The starting design is a 115-residue nanobody, modelled against a largely helical, acidic face of its target, the polyketide biosynthesis acyl-carrier protein AcpK from Actinomycetes.

Target sequence: MTAPRPPRGGRAEVERAILAAVAEIVPGVARADITADKHLRDLGADSVDRVEIILSVLDRLGVREPLASFSDLPNIGALTEFLYERMGK

Starting design: QVQLQESGGGLVQAGGSLRLSCAVSGITISFYRMYWYRQAPGKQRELVAIILNDGEPHYADSAKGRFTISRDNTKNTVYLQMDNLKPEDTAVYYCNAKISGRNYWGQGTQVTVSS

Modelled complex:
Amino acid sequence: MTAPRPPRGGRAEVERAILAAVAEIVPGVARADITADKHLRDLGADSVDRVEIILSVLDRLGVREPLASFSDLPNIGALTEFLYERMGK
Amino acid sequence: QVQLQESGGGLVQAGGSLRLSCAVSGITISFYRMYWYRQAPGKQRELVAIILNDGEPHYADSAKGRFTISRDNTKNTVYLQMDNLKPEDTAVYYCNAKISGRNYWGQGTQVTVSS
């Protein structure tokens, strides 16, 4: 038996997932500082923090993607678009 | 009920080694990502290492090359081998699991590195 669920998708869902993960994993970052032009390192996330942020976001969005796919993304805007393109697969 | 219990902390001189253990009950650790965090006095808690469910490890820059996360699935236990310890590594070390959006923490084990 399948209950209706809200539609998945939209850049806003991706953005919310990123904001939630950053807030949990890099505490003390102001939400106003989390902007599309920033790389996660610019927010104080070292390499293991960035891995955990990506894993958390993948879990929240139900996206399957190898971690290596994320290593060259230049900023949060690119991360948002990359994830948005892979939602629904 | 998920429980995590750390052990193996203590006082050690700089350059020394310690092995931390996290005994886990209530879940099979090989199905989940497992984490080590630490918190020094007056500092925010920081992630030190992750072991993924397939066994792949990832480390904070401060730990890379000195610390090794591992697990023994038959004992349902996660480890953190800490070598070449520095006074800056002094902290309470916590084991963590994230399951269905909830965080489960151990009580922590104190590591003190004297100069």
């Amino acid at each position: 038996m399948t209950a209706p669920r809200p539609p998945r998708g939209g850049r806003a869902e991706v953005e919310r997932a990123i904001l939630a993960a950053v807030a949990e994993i890099v505490p003390g970052v102001a939400r106003a500082d989390i902007t599309a032009d920033k790389h996660l390192r610019d927010l104080g996330a070292d390499s293991v923090d960035r891995v955990e942020i990506i894993l958390s976001v993948l879990d929240r969005l139900g996206v399957r993607e190898p971690l290596a796919s994320f290593s060259d993304l230049p900023n949060i805007g690119a991360l948002t678009e990359f994830l948005y393109e892979r939602m629904g697969k | 009920q998920v429980q995590l219990q750390e052990s193996g902390g203590g006082l050690v001189q700089a350059g020394g080694s310690l092995r931390l253990s996290c005994a886990v009950s209530g879940i099979t650790i090989s199905f989940y990502r497992m984490y080590w965090y630490r918190q020094a006095p007056g500092k925010q808690r920081e992630l030190v290492a992750i072991i993924l469910n397939d066994g792949e490890p990832h480390y904070a820059d401060s730990a890379k090359g000195r610390f090794t996360i591992s697990r023994d699935n038959t004992k349902n236990t996660v480890y953190l081998q800490m070598d070449n310890l520095k006074p800056e590594d002094t902290a309470v070390y916590y084991c963590n699991a994230k399951i269905s959006g909830r965080n489960y923490w151990g009580q922590g084990t104190q590591v003190t590195v004297s100069s």

Numbering is sequential along each chain, not an antibody scheme, and residues belong to the binder unless marked as the target's. Arg33 in CDR1 forms a salt bridge with target Asp59, while Tyr35 and Lys98 engage target Glu52. Leu47 and Ile50 rest against target Val48 and Glu52, His58 meets target Val51 and Leu67, and Tyr59 and Asp61 hydrogen-bond to target Ser47. All structures and outcomes here come from computation, not measurement.

## Candidate 1

Problem: Does mutating isoleucine 50 to glycine and lysine 98 to valine weaken the interaction?

Solution: Yes, it is predicted to weaken greatly, with no reliable placement. Glycine has no side chain to cover target Val48, and valine cannot pair with target Glu52. Either loss could be responsible.

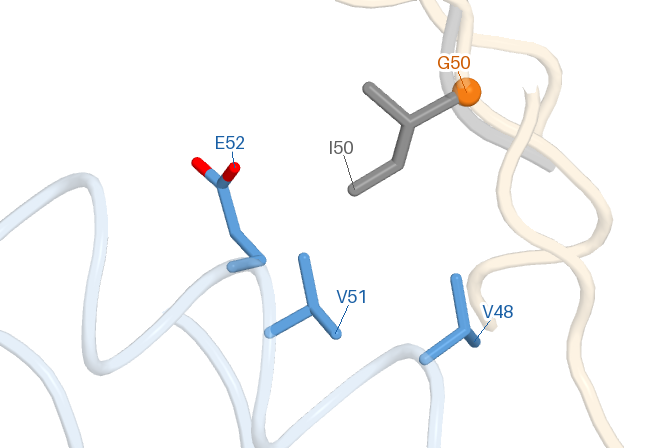
Isoleucine 50 (gray) to glycine (orange), overlaid on the earlier pose, with target Val48, Val51 and Glu52 (blue). Dashes in these pictures mark polar contacts in a single prediction; the discussion ignores those that don't recur across predictions.

## Candidate 2

Problem: Do arginine 33 to lysine and lysine 98 to tyrosine together strengthen, weaken or preserve binding?

Solution: They weaken it greatly, by this estimate, leaving the pose uncertain. The salt-bridge partners of target Asp59 and Glu52 change together, so their effects cannot be separated.

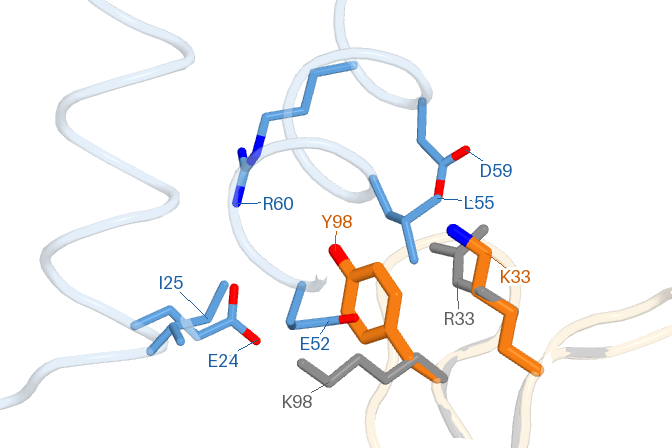
Arginine 33 to lysine and lysine 98 to tyrosine, overlaid near target Glu52 and Asp59.

## Candidate 3

Problem: With phenylalanine 31 to asparagine and glycine 101 to leucine, is the design expected to keep, gain or lose binding?

Solution: It is expected to gain, and both mutations carry forward. Position 31 makes no steady contact before or after, while Leu101 newly grazes target Asp59 and Arg60. Tyr37 replaces Tyr35 in hydrogen-bonding to target Glu52. Neither mutation can be credited alone.

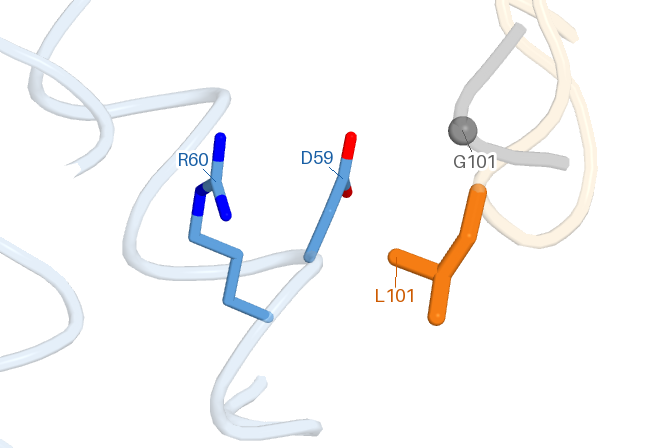
Glycine 101 to leucine beside target Asp59 and Arg60.

## Candidate 4

Problem: Say we mutate tyrosine 35 to leucine and lysine 98 to tyrosine. Gain, loss or no real change?

Solution: A large predicted loss against the best design so far. Tyr35 lightly touches target Leu55 beforehand, and Lys98 target Glu52. With no dependable new pose, these faint contacts explain little.

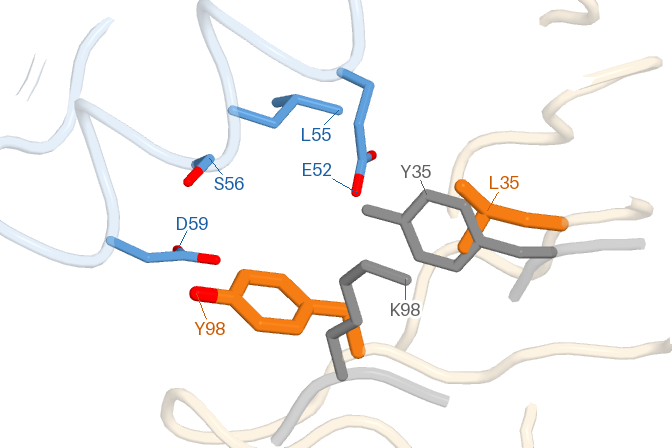
Tyrosine 35 to leucine and lysine 98 to tyrosine near target Glu52 and Leu55.

## Candidate 5

Problem: What happens to binding with isoleucine 50 to arginine?

Solution: Predicted binding falls sharply, and the pose is unresolved. Ile50, in CDR2, covers target Val48 and Val51, a nonpolar patch that probably suits a long, charged side chain poorly.

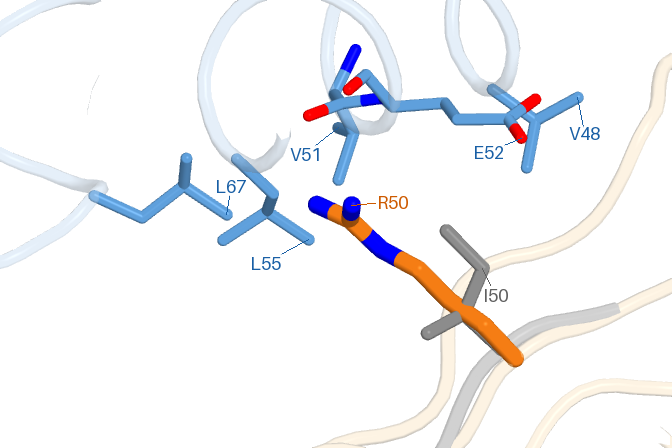
Isoleucine 50 to arginine, overlaid near target Val48 and Val51.

## Candidate 6

Problem: Does arginine 33 to lysine raise, lower or preserve binding?

Solution: It lowers predicted binding greatly, leaving no settled pose. Lysine keeps the charge, so arginine's reach and flat guanidinium group probably matter for lying against target Leu55 while pairing with target Asp59.

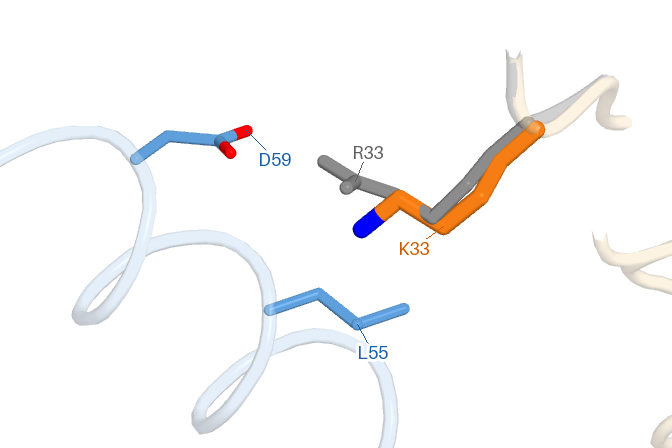
Arginine 33 to lysine, overlaid near target Leu55 and Asp59.

## Candidate 7

Problem: Does tyrosine 35 to tryptophan weaken the interaction?

Solution: Yes, the modelled interaction weakens. This CDR1 position trades a light touch on target Leu55 for one on target Glu52, while Ile50 gains contact with target Leu55. The larger ring may fit less well, though the contacts give no clear reason.

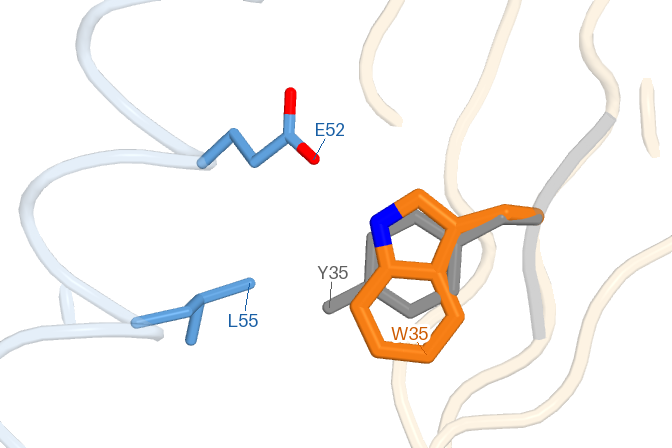
Tyrosine 35 to tryptophan near target Glu52 and Leu55.

## Candidate 8

Problem: What is your best estimate for isoleucine 50 to asparagine with leucine 101 to glycine?

Solution: Binding weakens greatly, by this estimate, and placement becomes unreliable. Polar asparagine plausibly suits target Val48 and Val51 poorly, but removing the leucine that grazes target Asp59 and Arg60 may contribute.

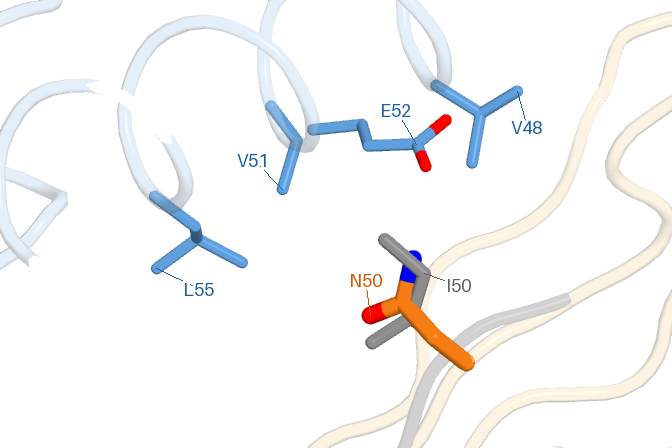
Isoleucine 50 to asparagine, overlaid near target Val48 and Val51.

## Candidate 9

Problem: Should isoleucine 50 to phenylalanine with leucine 52 to isoleucine keep, gain or lose binding?

Solution: A large loss is expected, with no convincing pose. Ile50 covers the target's two valines, and Leu52 brushes target Leu55 and Leu67. Both replacements are hydrophobic, suggesting that shape matters at one or both positions.

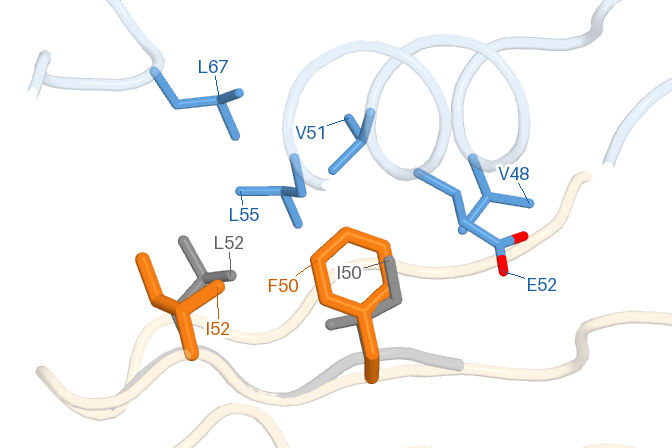
Isoleucine 50 to phenylalanine and leucine 52 to isoleucine, overlaid near target Val48, Val51 and Leu55.

## Candidate 10

Problem: Say we mutate arginine 33 to glutamate. Gain, loss or no real change?

Solution: A large computed loss, without a trustworthy pose. Reversing the charge probably turns attraction to target Asp59 into repulsion.

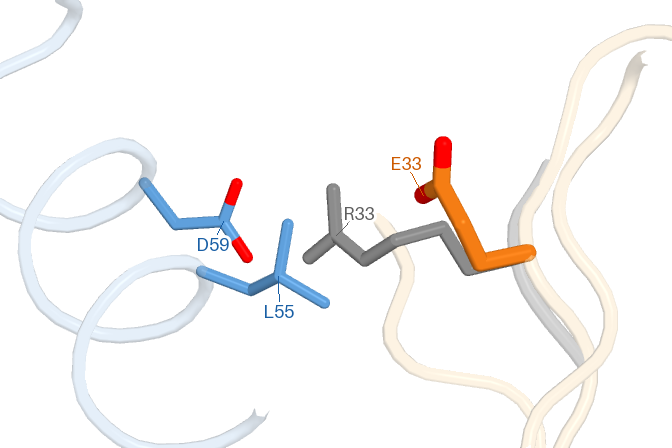
Arginine 33 to glutamate, overlaid near target Leu55 and Asp59.

## Candidate 11

Problem: What happens to binding with arginine 33 to phenylalanine?

Solution: It is predicted to drop steeply, and placement is uncertain. A ring might still lie against target Leu55, but cannot form the salt bridge to target Asp59.

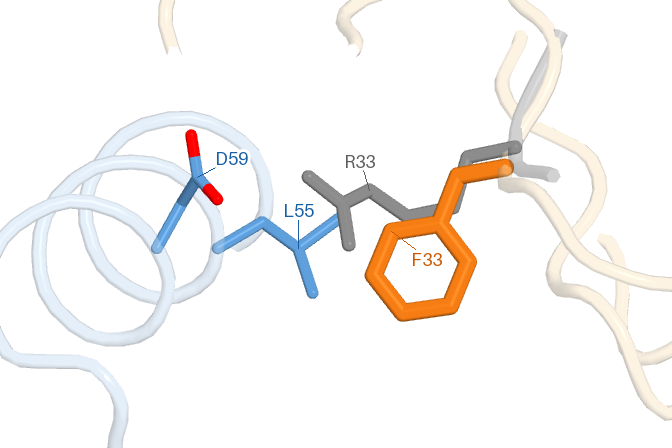
Arginine 33 to phenylalanine near target Leu55 and Asp59.

## Candidate 12

Problem: Does tyrosine 35 to aspartate raise, lower or preserve binding?

Solution: It lowers modelled binding greatly, leaving the pose in doubt. Tyr35 only grazes target Leu55, so the likelier cause is new negative charge near target Glu52.

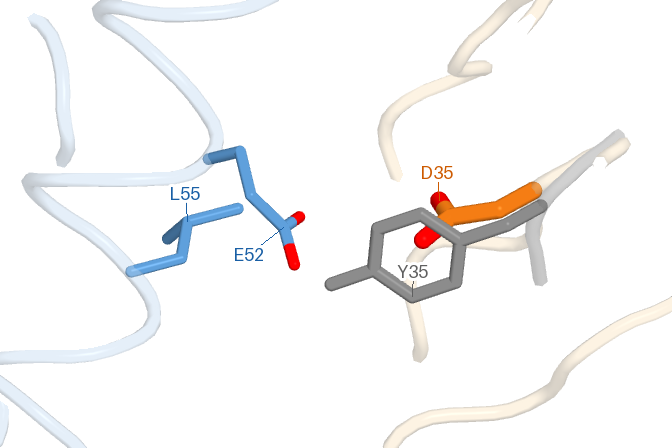
Tyrosine 35 to aspartate near target Glu52 and Leu55.

## Candidate 13

Problem: Does arginine 33 to aspartate weaken the interaction?

Solution: Yes, severely in the prediction, which finds no reliable pose. Short, acidic aspartate probably both loses contact with target Leu55 and repels target Asp59.

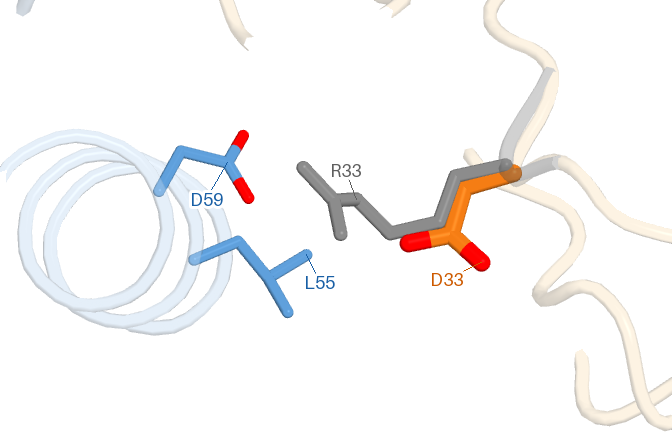
Arginine 33 to aspartate, overlaid near target Leu55 and Asp59.

## Candidate 14

Problem: Would you estimate that asparagine 103 to serine strengthens, weakens or preserves binding?

Solution: It strengthens binding, by this estimate, and carries forward. Neither side chain at this CDR3 position steadily touches the target, so the effect seems indirect. Tyr35 takes back the hydrogen bond to target Glu52 from Tyr37, and the Tyr59 backbone regains one to target Ser47.

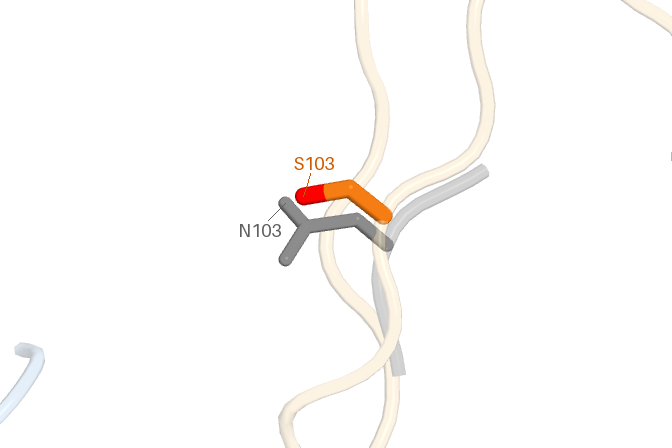
Asparagine 103 to serine, with no target residue close enough to draw.

## Candidate 15

Problem: With leucine 52 to phenylalanine and tyrosine 59 to arginine, is the design expected to keep, gain or lose binding?

Solution: It is expected to lose heavily, with no clear placement. Phenylalanine may crowd target Leu55 and Leu67, which Leu52 brushes, or arginine may disturb the backbone bond to target Ser47.

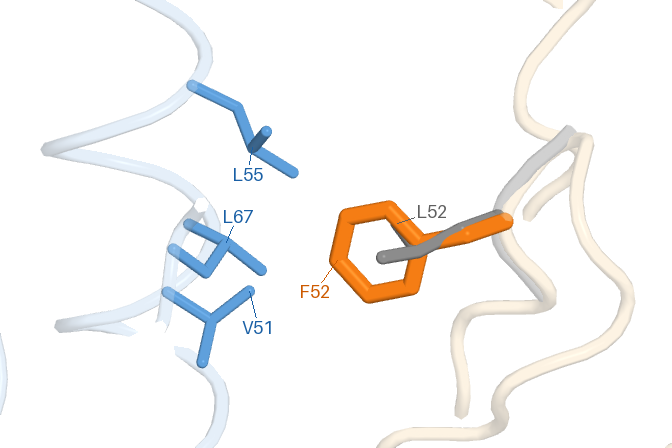
Leucine 52 to phenylalanine, overlaid near target Val51, Leu55 and Leu67.

## Candidate 16

Problem: Say we mutate tyrosine 35 to arginine and leucine 52 to serine. Gain, loss or no real change?

Solution: A large predicted loss, with the pose unresolved. Arginine could attract target Glu52 but may not fit in tyrosine's place, while serine offers less nonpolar surface to target Leu55 and Leu67. Either could be responsible.

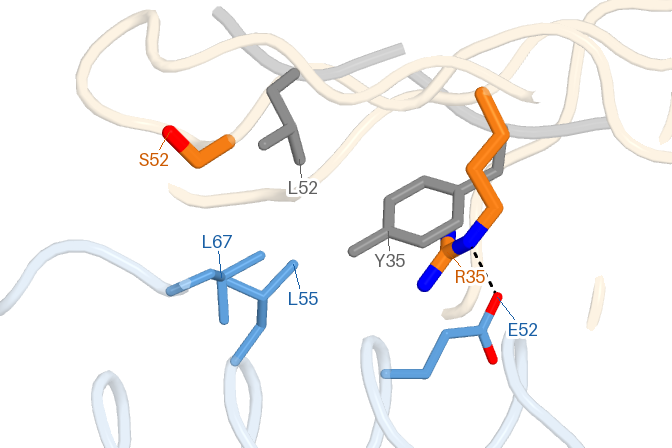
Tyrosine 35 to arginine and leucine 52 to serine near target Glu52, Leu55 and Leu67.

## Candidate 17

Problem: What happens to binding with lysine 98 to tyrosine?

Solution: Computed binding falls sharply. A salt bridge to target Glu52 gives way to a glancing contact with target Asp59, suggesting that this CDR3 position needs its positive charge.

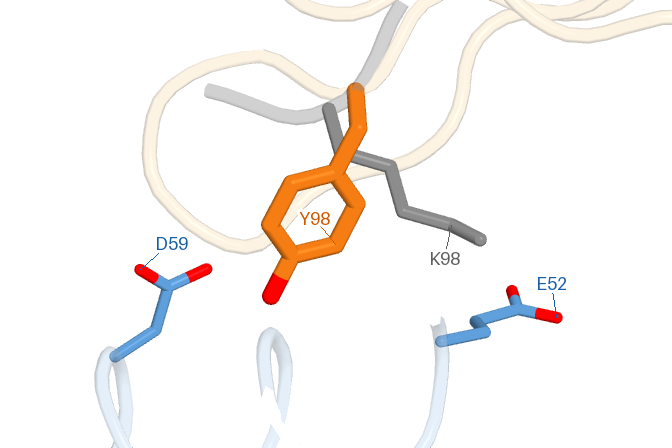
Lysine 98 to tyrosine near target Glu52 and Asp59.

## Candidate 18

Problem: Does tyrosine 35 to leucine raise, lower or preserve binding?

Solution: It raises predicted binding and is kept. Leu35 still rests against target Glu52, though tyrosine's hydrogen bond disappears, as does Tyr59's to target Ser47. Arg33 gains a salt bridge to target Glu52, and Lys98 one to target Glu24, perhaps because leucine leaves them room. Candidate 4's loss therefore probably comes from replacing Lys98.

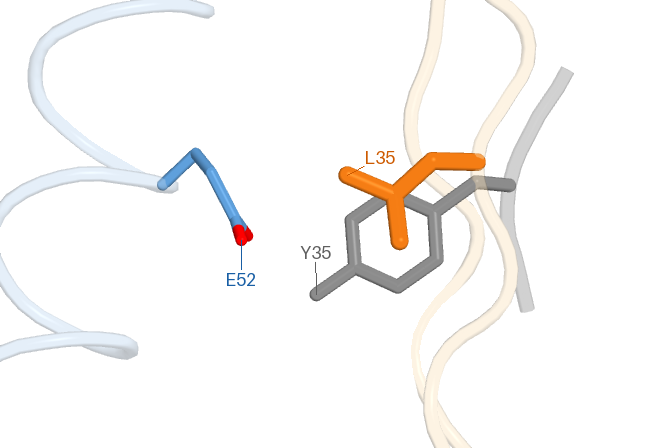
Tyrosine 35 to leucine beside target Glu52.

## What the target favors

The best design overall is candidate 18: QVQLQESGGGLVQAGGSLRLSCAVSGITISNYRMLWYRQAPGKQRELVAIILNDGEPHYADSAKGRFTISRDNTKNTVYLQMDNLKPEDTAVYYCNAKISLRSYWGQGTQVTVSS

It carries phenylalanine 31 to asparagine, tyrosine 35 to leucine, glycine 101 to leucine and asparagine 103 to serine. Its interface is confidently modelled, and its predicted binding is far better than the starting design's.

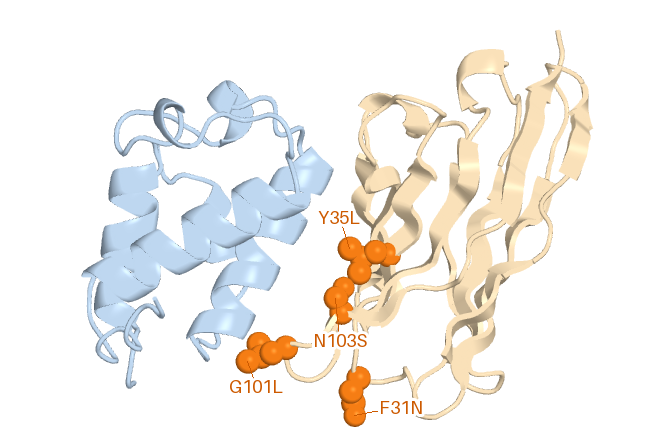
The final complex, with the target pale blue, the binder pale orange and the mutated side chains as orange spheres.

The predictions favor long, positive side chains facing the target's acids: Arg33 for target Glu52 and Asp59, and Lys98 for target Glu24 and Glu52. They also favor aliphatic contact, with Ile50 over target Val48 and Val51, and leucine rather than tyrosine, tryptophan or aspartate at position 35. Leu47 and His58 add packing but are untested, and Leu52 changes only in losing pairs. Asn31 and Leu101 help as a pair, and Ser103 seems to help indirectly.

The predictions argue against replacing Arg33, even with lysine, removing the charge at position 98, or placing acids opposite target Glu52 and Asp59. Every candidate that replaces Ile50, whether with a tiny, polar, charged or aromatic residue, also fares far worse.